# A helical minibinder against a DUF3830 family protein

The surface that this minibinder covers on a DUF3830 family protein from Hyphomicrobiales is built mostly from strands and loops. Leucine, tryptophan and proline form a nonpolar patch, accompanied by polar groups and several basic side chains.

Target sequence: MAVSASPTPQPRLELNVPDLDLTIGMRLDVEGNPELCAAIRAMLPLKSLFGHVVISGDGIWLPSRLVYMGKPVMVTRTVGSVYLNAPGQSICLTYGAITETAVVNEFAHVEDDSLAALKSVGDAVWRRTVTDPVRRSVLGILREAKD

Starting binder, 87 residues: SKKFDTYSEAALGALKFLYKRFPKDKTYNKITAAGLDAVLDEFIETGDELPNGETNLDVVVRIFAEAAKEAGNEEALKAVLEFAAEN

This is the structural model for those sequences.
Amino acid sequence: MAVSASPTPQPRLELNVPDLDLTIGMRLDVEGNPELCAAIRAMLPLKSLFGHVVISGDGIWLPSRLVYMGKPVMVTRTVGSVYLNAPGQSICLTYGAITETAVVNEFAHVEDDSLAALKSVGDAVWRRTVTDPVRRSVLGILREAKD
Amino acid sequence: SKKFDTYSEAALGALKFLYKRFPKDKTYNKITAAGLDAVLDEFIETGDELPNGETNLDVVVRIFAEAAKEAGNEEALKAVLEFAAEN
């Protein structure tokens, strides 16, 4: 990695939410969490249905087929964190306030210019899956970014 | 017993239950992958509310049970049915 040329940007993923016509860009942290990043990339694309945490604050999750048994790299969760809820059951995104500080097995972080879109998706998932009297699932598609 | 309000809640419940029973089993990985993909394909085709009187749980259990049967894995099938009985 530390070669003579300019550093290569870490790879990007996209989380597409077609019902809302929104796409959330994120950077993989291959340097910080190479094993989980490789496992995530190996299962892409992932189509899944969003859920929302009920008690702990502004978090959304996607059930995933990934069963990850490798070593976790635990970091403090921030707004924009994208992490695997161990062991291997859901991919979670934090879009705002969380009632508890937690360390998480983070593999990506939402890019700054996608944080508003992430908030919009989070708010919509809350309404559609928790508070609306007629519940509607929200489809998410996690994939390698086109670039 | 707990009701599941969406396919994603029911699917995550099934994944958690099966993972807890078979955390290091390669056959489990194939069954959960096939089951989750099939649940998501069902939702994409039909939407959230099935017109056959099934609940979200019923659909998820049926699909995961079929994945276990196709794999010939009686232990996984039993676990899917235990998940259904507990919810």

The binder's first helix lies across target Leu49, Trp61 and Pro63. Its second helix meets target Ser48, Arg65 and Val67, and its loops reach the target loop from Arg135 to Ser137.

All structures and outcomes here are computed predictions, with no laboratory measurement behind them. Each candidate carries mutations in the binder and is compared with the parent, the best design up to that point.

## Ala11 to Leu

Ala11, in the first helix, has no steady contact with the target. With leucine in its place, predicted binding improves greatly, and the candidate becomes the parent. Leu11 reaches target Pro63, probably burying nonpolar surface that a methyl group leaves uncovered.

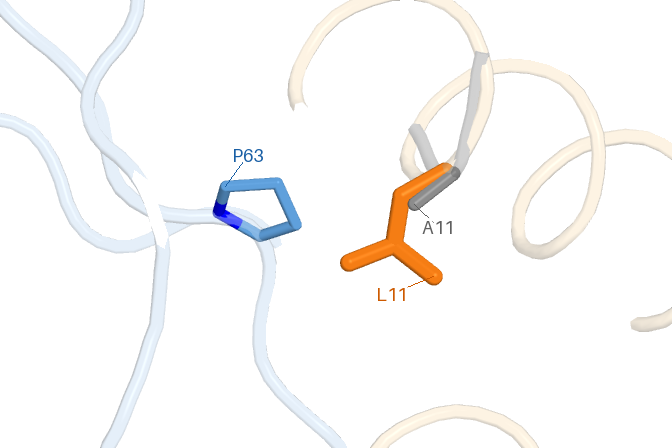
Ala11 to Leu, with the old side chain in gray, the new one in orange and target Pro63 in blue. Each close-up shows one of several predicted models, with close polar atoms joined by dashes; the text follows the consensus of the predictions, so the two can differ.

## Leu12 to Met and Leu36 to Gly

Leu12 in the first helix touches target Trp61, Pro63 and Gly88, while Leu36 in the second meets target Ser64 and Arg65. If tested, this candidate should come out far behind the parent. It cannot be placed reliably on the target. Glycine removes a side chain and tends to destabilize helices, a plausible cause, although methionine may contribute.

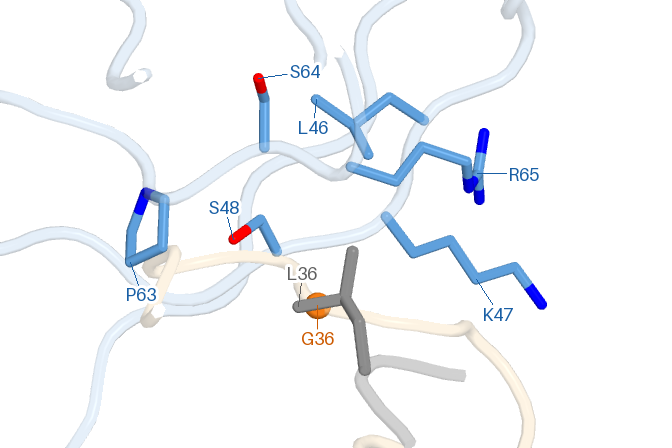
Leu36 to Gly, superimposed on the parent's pose near target Pro63, Ser64 and Arg65.

## Ser8 to Ile and Asn29 to Arg

Ser8, in the first helix, sits against target Leu49, Trp61 and Pro63 and hydrogen-bonds to the backbone of target Phe50. Asn29, in the second, touches target Val67. These mutations severely compromise predicted affinity. Arg29 keeps its neighbor, but Ile8 loses Trp61 and the hydrogen bond, and binder Thr6 leaves target Thr129. A branched side chain may be too bulky at position 8, though its effect is not isolated.

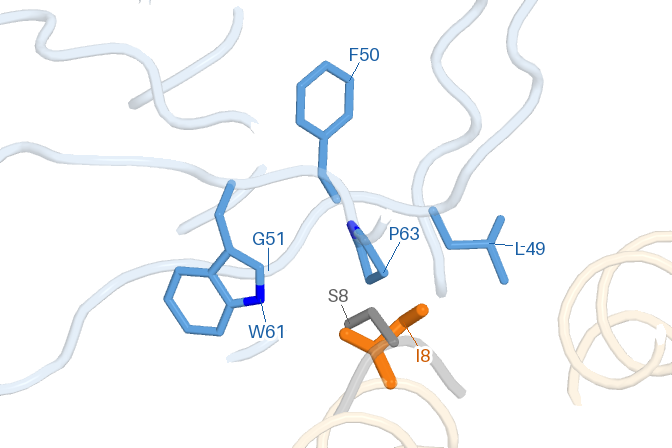
Ser8 to Ile among target Leu49, Phe50, Trp61 and Pro63.

## Lys16 to Glu and Leu40 to Phe

Lys16 in the first helix touches target Gly88, and Leu40 in the second lies along target Lys47, Ser48 and Leu49. Compared with the parent, the pair is predicted to reduce affinity sharply. Glu16 retains Gly88, while Phe40 exchanges Leu49 for target Leu139. The ring may fit poorly against the strand, or the charge reversal may be costly.

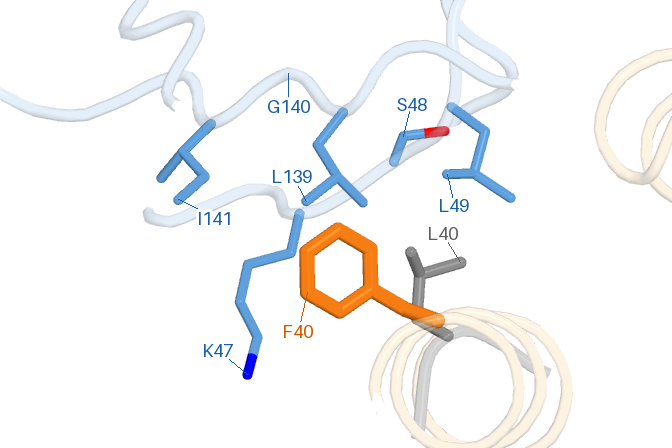
Leu40 to Phe beside target Lys47, Ser48, Leu49 and Leu139.

## Asp48 to Pro

Binder Asp48, in a loop, touches target Arg136 and hydrogen-bonds to the side chain and backbone of target Ser137. Modelled binding worsens with proline. Pro48 only grazes Arg136, and the salt bridge from binder Asp37 to target Arg65 disappears. Proline's rigid backbone may distort the loop and shift the binder.

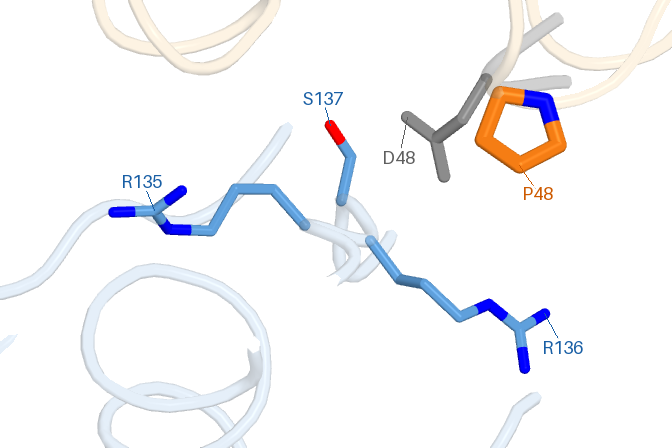
Asp48 to Pro opposite target Arg135, Arg136 and Ser137.

## Tyr19 to Val and Asn29 to Arg

Tyr19, in the first helix, covers target Val67 and Met69, and Asn29 also meets Val67. In a test, this candidate should trail the parent. Val19 touches only target Gln89, while Arg29 spreads over Val67, Met69 and Gln89. A flexible, charged side chain may be a poor cover for this largely nonpolar spot, but either mutation could be responsible.

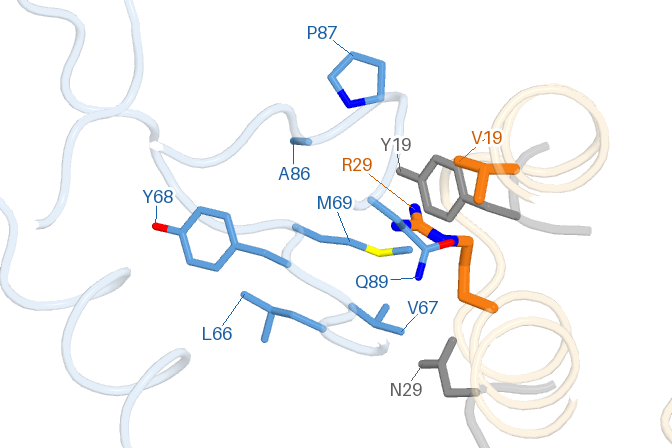
Tyr19 to Val and Asn29 to Arg around target Val67, Met69 and Gln89.

## Ser8 to Ala and Leu40 to Val

Ser8 hydrogen-bonds to the backbone of target Phe50 beside the nonpolar patch, and Leu40 spans target Lys47 to Leu49. The mutations strongly boost computed affinity, and both are carried forward.

Ala8 retains target Leu49 and Trp61, and Val40 retains target Lys47 and Ser48. Binder Tyr7 gains a backbone hydrogen bond to target Ser137 as binder Asp48 releases that residue. Smaller side chains may let the helices settle more comfortably, although neither mutation can be credited alone.

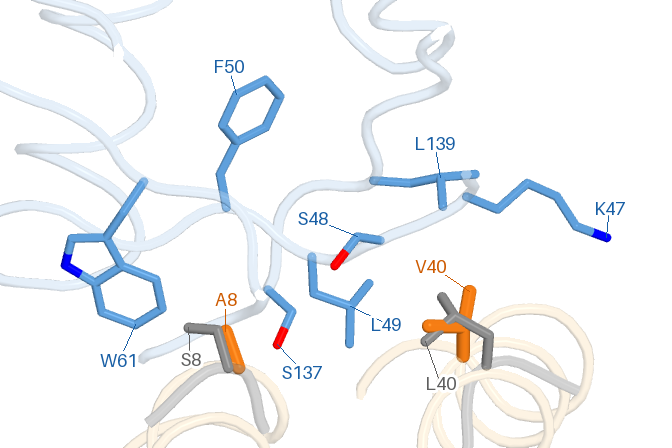
Ser8 to Ala and Leu40 to Val with target Lys47, Ser48, Leu49 and Trp61.

## Lys16 to Leu and Ile44 to Tyr

Lys16 touches target Gly88, and Ile44, in the second helix, rests against target Lys47 and Leu139. Relative to the parent, this pair is predicted to reduce affinity. Leu16 merely brushes target Pro87, Tyr44 keeps only Leu139, and binder Tyr7 loses its hydrogen bond. Poorer packing at either site could account for the decline.

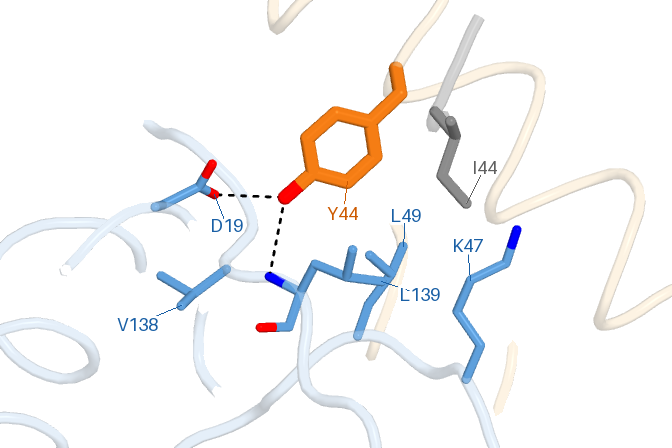
Ile44 to Tyr near target Lys47 and Leu139.

## Ala8 to Met

Ala8 sits against target Leu49 and Trp61. With methionine, predicted binding worsens greatly. Met8 adds contacts with target Phe50, Gly51 and Ser137, but binder Thr6 loses target Thr129 and binder Glu9 loses Trp61. The long side chain seems to gain its contacts by displacing its neighbors.

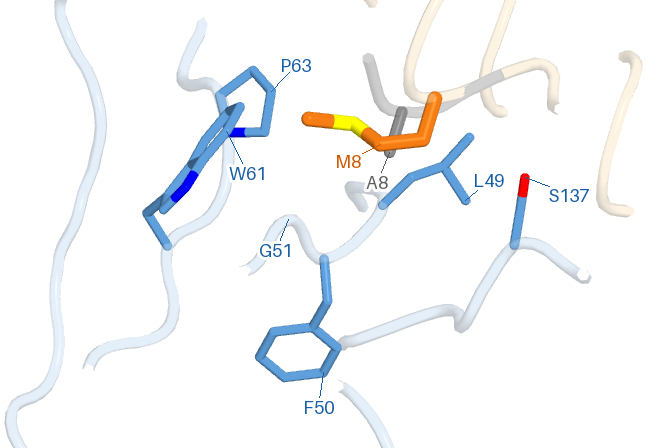
Ala8 to Met among target Leu49, Phe50, Gly51 and Trp61.

## Tyr19 to Arg

Tyr19 now touches target Val67 and Gln89. If tested, the arginine candidate should finish about level with the parent, which is retained. Arg19 keeps only Gln89, which binder Leu12 also reaches. The ring therefore appears dispensable, perhaps because nearby packing compensates.

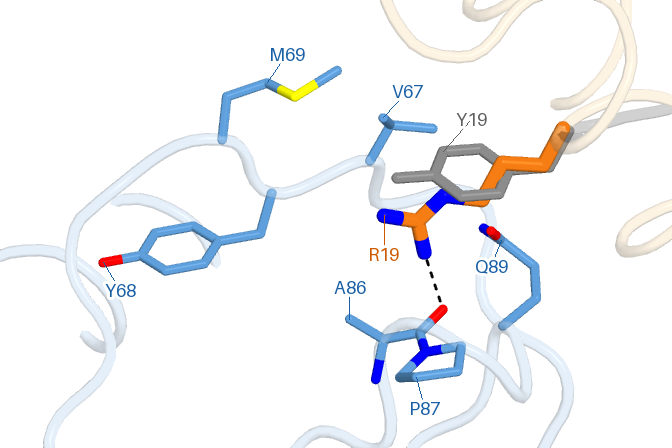
Tyr19 to Arg near target Val67 and Gln89.

## Lys24 to Gln and Asn29 to His

Lys24, in the loop between these helices, touches target Met69, and Asn29 meets target Val67. The mutations are expected to spare affinity, and the parent stays. Both new residues keep the same partners, suggesting that these contacts need little specific chemistry.

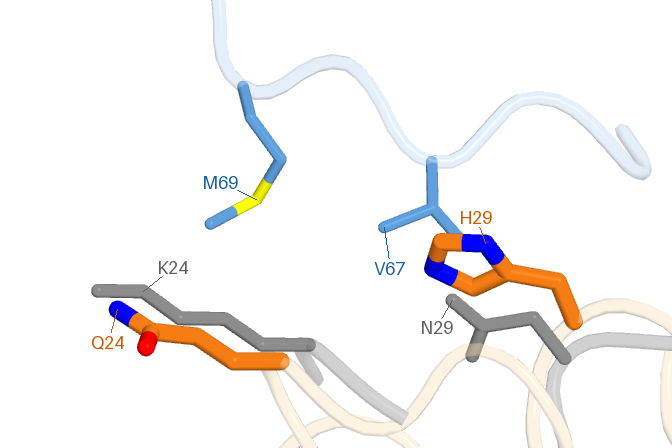
Lys24 to Gln and Asn29 to His beside target Val67 and Met69.

## Asn29 to Tyr and Val40 to Gly

Asn29 touches target Val67, and Val40 touches target Lys47 and Ser48. Against the parent, the pair is predicted to reduce affinity drastically. No dependable bound arrangement emerges, so there are no new contacts to interpret. Glycine may weaken both the second helix and its packing, though a penalty from tyrosine remains possible.

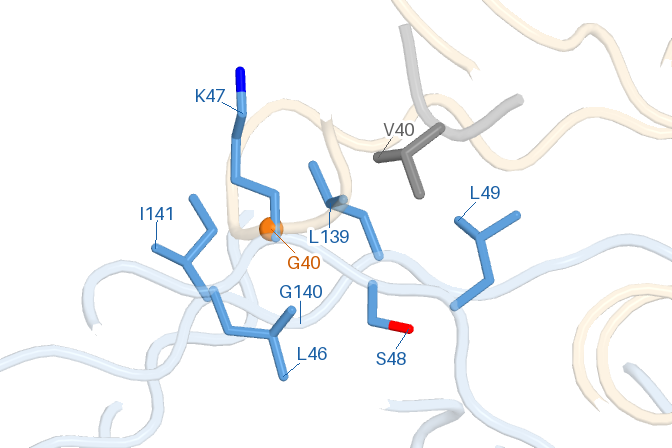
Val40 to Gly, superimposed on the parent's pose beside target Lys47 and Ser48.

## Thr6 to Glu

Thr6, in the loop before the first helix, contacts target Thr129, Arg135 and Arg136. Computed binding worsens with glutamate, despite the positive charges nearby. Glu6 loses Arg136, binder Asp5 loses its packing against Arg135, and binder Tyr7 loses its hydrogen bond. Shape may matter more here than charge.

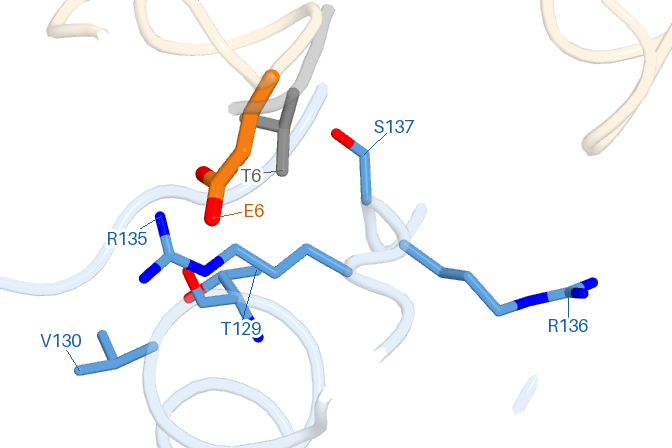
Thr6 to Glu near target Thr129, Arg135 and Arg136.

## Phe43 to Tyr

Phe43, in the second helix, lies against target Leu49 and Ser137. The tyrosine candidate should test roughly even with the parent, and it is not adopted. Tyr43 keeps those contacts and hydrogen-bonds to target Asp19 and the Ser137 backbone, while binder Tyr7 loses its own bond to Ser137. Such losses, and the cost of stripping water from a hydroxyl, may cancel the gains.

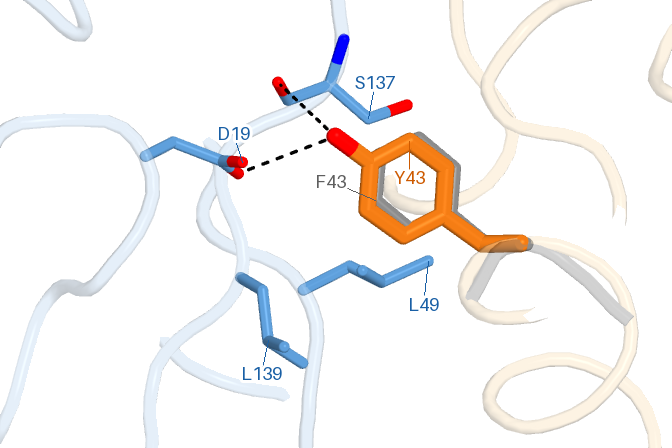
Phe43 to Tyr with target Asp19, Leu49 and Ser137.

## Thr6 to Asn

Thr6 fits against target Thr129, Arg135 and Arg136. The mutation to asparagine compromises modelled affinity. Asn6 makes only glancing contact with target Thr129 and Ser137, and the binder's Tyr7 hydrogen bond is lost. Threonine's compact, branched shape probably provides a fit that polarity alone cannot.

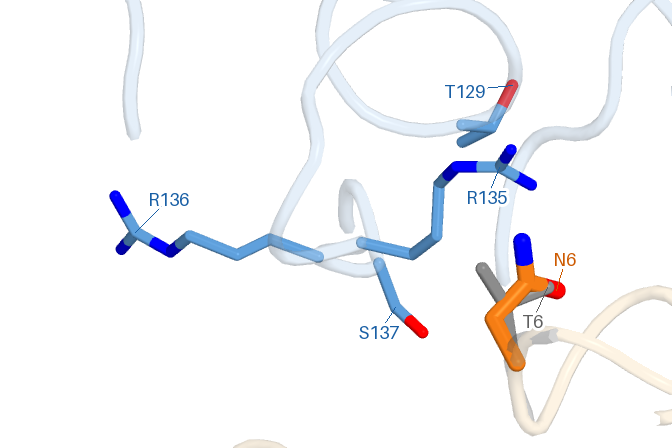
Thr6 to Asn beside target Thr129, Arg135 and Ser137.

## Thr6 to Trp and Val40 to Thr

Thr6 meets target Thr129, Arg135 and Arg136, and Val40 meets target Lys47 and Ser48. Compared with the parent, this candidate is predicted to have much lower affinity. Thr40 adds a hydrogen bond to the Lys47 backbone, but Trp6 loses Arg136, and binder Asp48 loses its salt bridge to that arginine. Bulk in the loop, polarity against the strand, or both may be responsible.

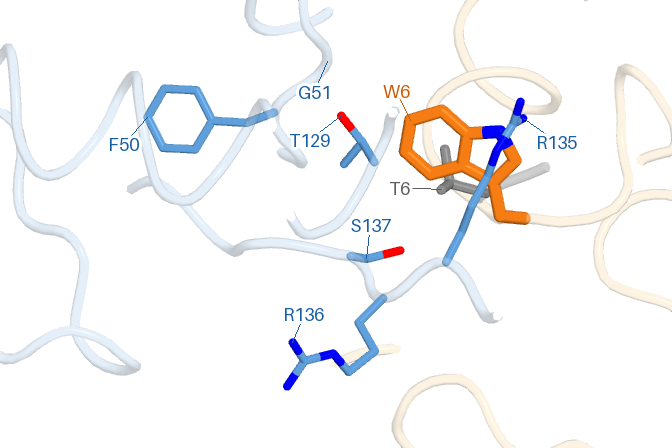
Thr6 to Trp near target Thr129, Arg135 and Arg136.

## Tyr7 to Leu and Asp48 to Gly

Tyr7, at the start of the first helix, touches target Leu49 and makes the backbone hydrogen bond to target Ser137. Asp48 forms a salt bridge with target Arg136. With these mutations predicted binding improves, and the candidate becomes the parent.

Leu7 keeps Leu49, Gly48 hardly reaches Arg136, and binder Leu12 and Lys16 gain target Gln89. The contacts do not readily explain the gain, though a more flexible loop might help.

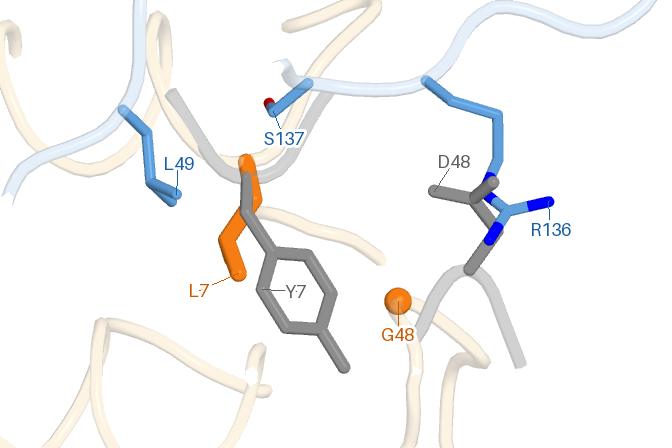
Tyr7 to Leu and Asp48 to Gly with target Leu49, Arg136 and Ser137.

## Leu12 to Gly and Leu15 to Phe

Leu12 covers target Trp61, Pro63 and Gln89, and Leu15, a helical turn away, touches Pro63. If tested, the pair should come out about level with the parent, which stays in place. Gly12 scarcely contacts Trp61, whereas Phe15 extends across target Pro63, Gly88 and Gln89. The larger ring may make up for the missing leucine.

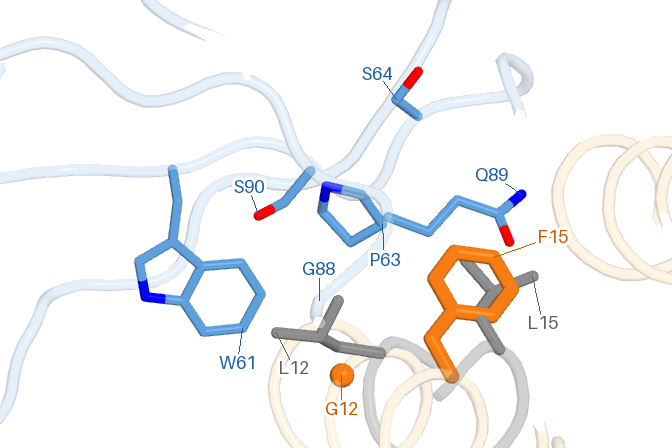
Leu12 to Gly and Leu15 to Phe near target Trp61, Pro63, Gly88 and Gln89.

## Val40 to Tyr and Phe43 to Tyr

Val40 contacts target Lys47 and Ser48, and Phe43 contacts target Leu49 and Ser137. The mutations badly compromise predicted affinity. Both tyrosines reach target Leu139, and Tyr40 also meets target Ile141, but binder Leu36 loses target Ser64 and binder Asp37 loses its salt bridge to target Arg65. Since Tyr43 alone is tolerated in an earlier parent, the likelier cause is Tyr40 pushing the helix away.

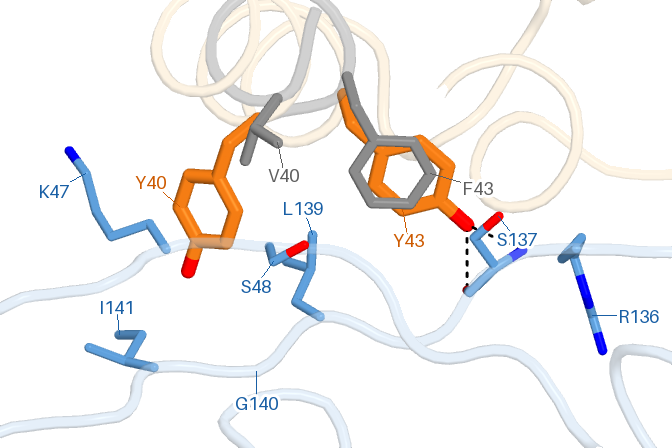
Val40 to Tyr and Phe43 to Tyr beside target Lys47, Ser137, Leu139 and Ile141.

## What the target wants from a binder

The best design combines Tyr7 to Leu, Ser8 to Ala, Ala11 to Leu, Leu40 to Val and Asp48 to Gly. It is predicted to bind far better than the starting design, and its interface is modelled with confidence.

Final binder: SKKFDTLAEALLGALKFLYKRFPKDKTYNKITAAGLDAVVDEFIETGGELPNGETNLDVVVRIFAEAAKEAGNEEALKAVLEFAAEN

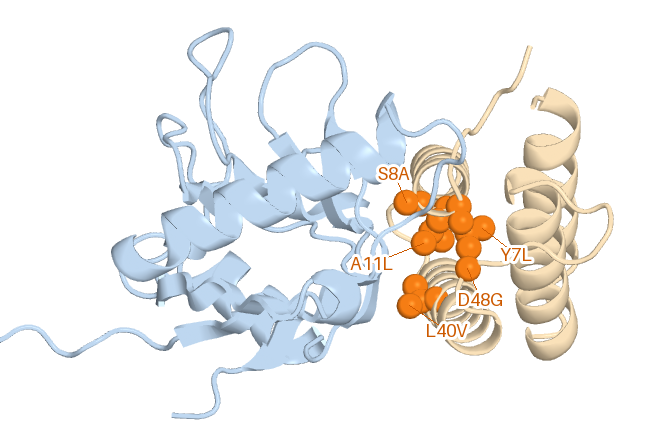
The final complex, with the target in pale blue, the binder in pale orange and side chains that differ from the start as orange spheres.

The predictions favor a nonpolar face on the first helix, with leucines at binder positions 7, 11, 12 and 15 covering target Leu49, Trp61 and Pro63. Leu11 has the clearest individual support. They also favor small alanine at position 8 and threonine at position 6. On the second helix, the favored design sets Leu36, compact Val40, Phe43 and Ile44 against the target, while binder Asp37 and Asp41 pair with target Arg65 and Lys47.

Binder positions 19, 24, 29 and 43 tolerate some substitution, and position 48 can do without a side chain. The predictions disfavor bulk at position 8 and proline at 48. On the evidence of paired mutations, they also disfavor aromatic rings at 40 and glycine at 36 or 40. Throughout, they favor side chains that fill the available space without dislodging their neighbors.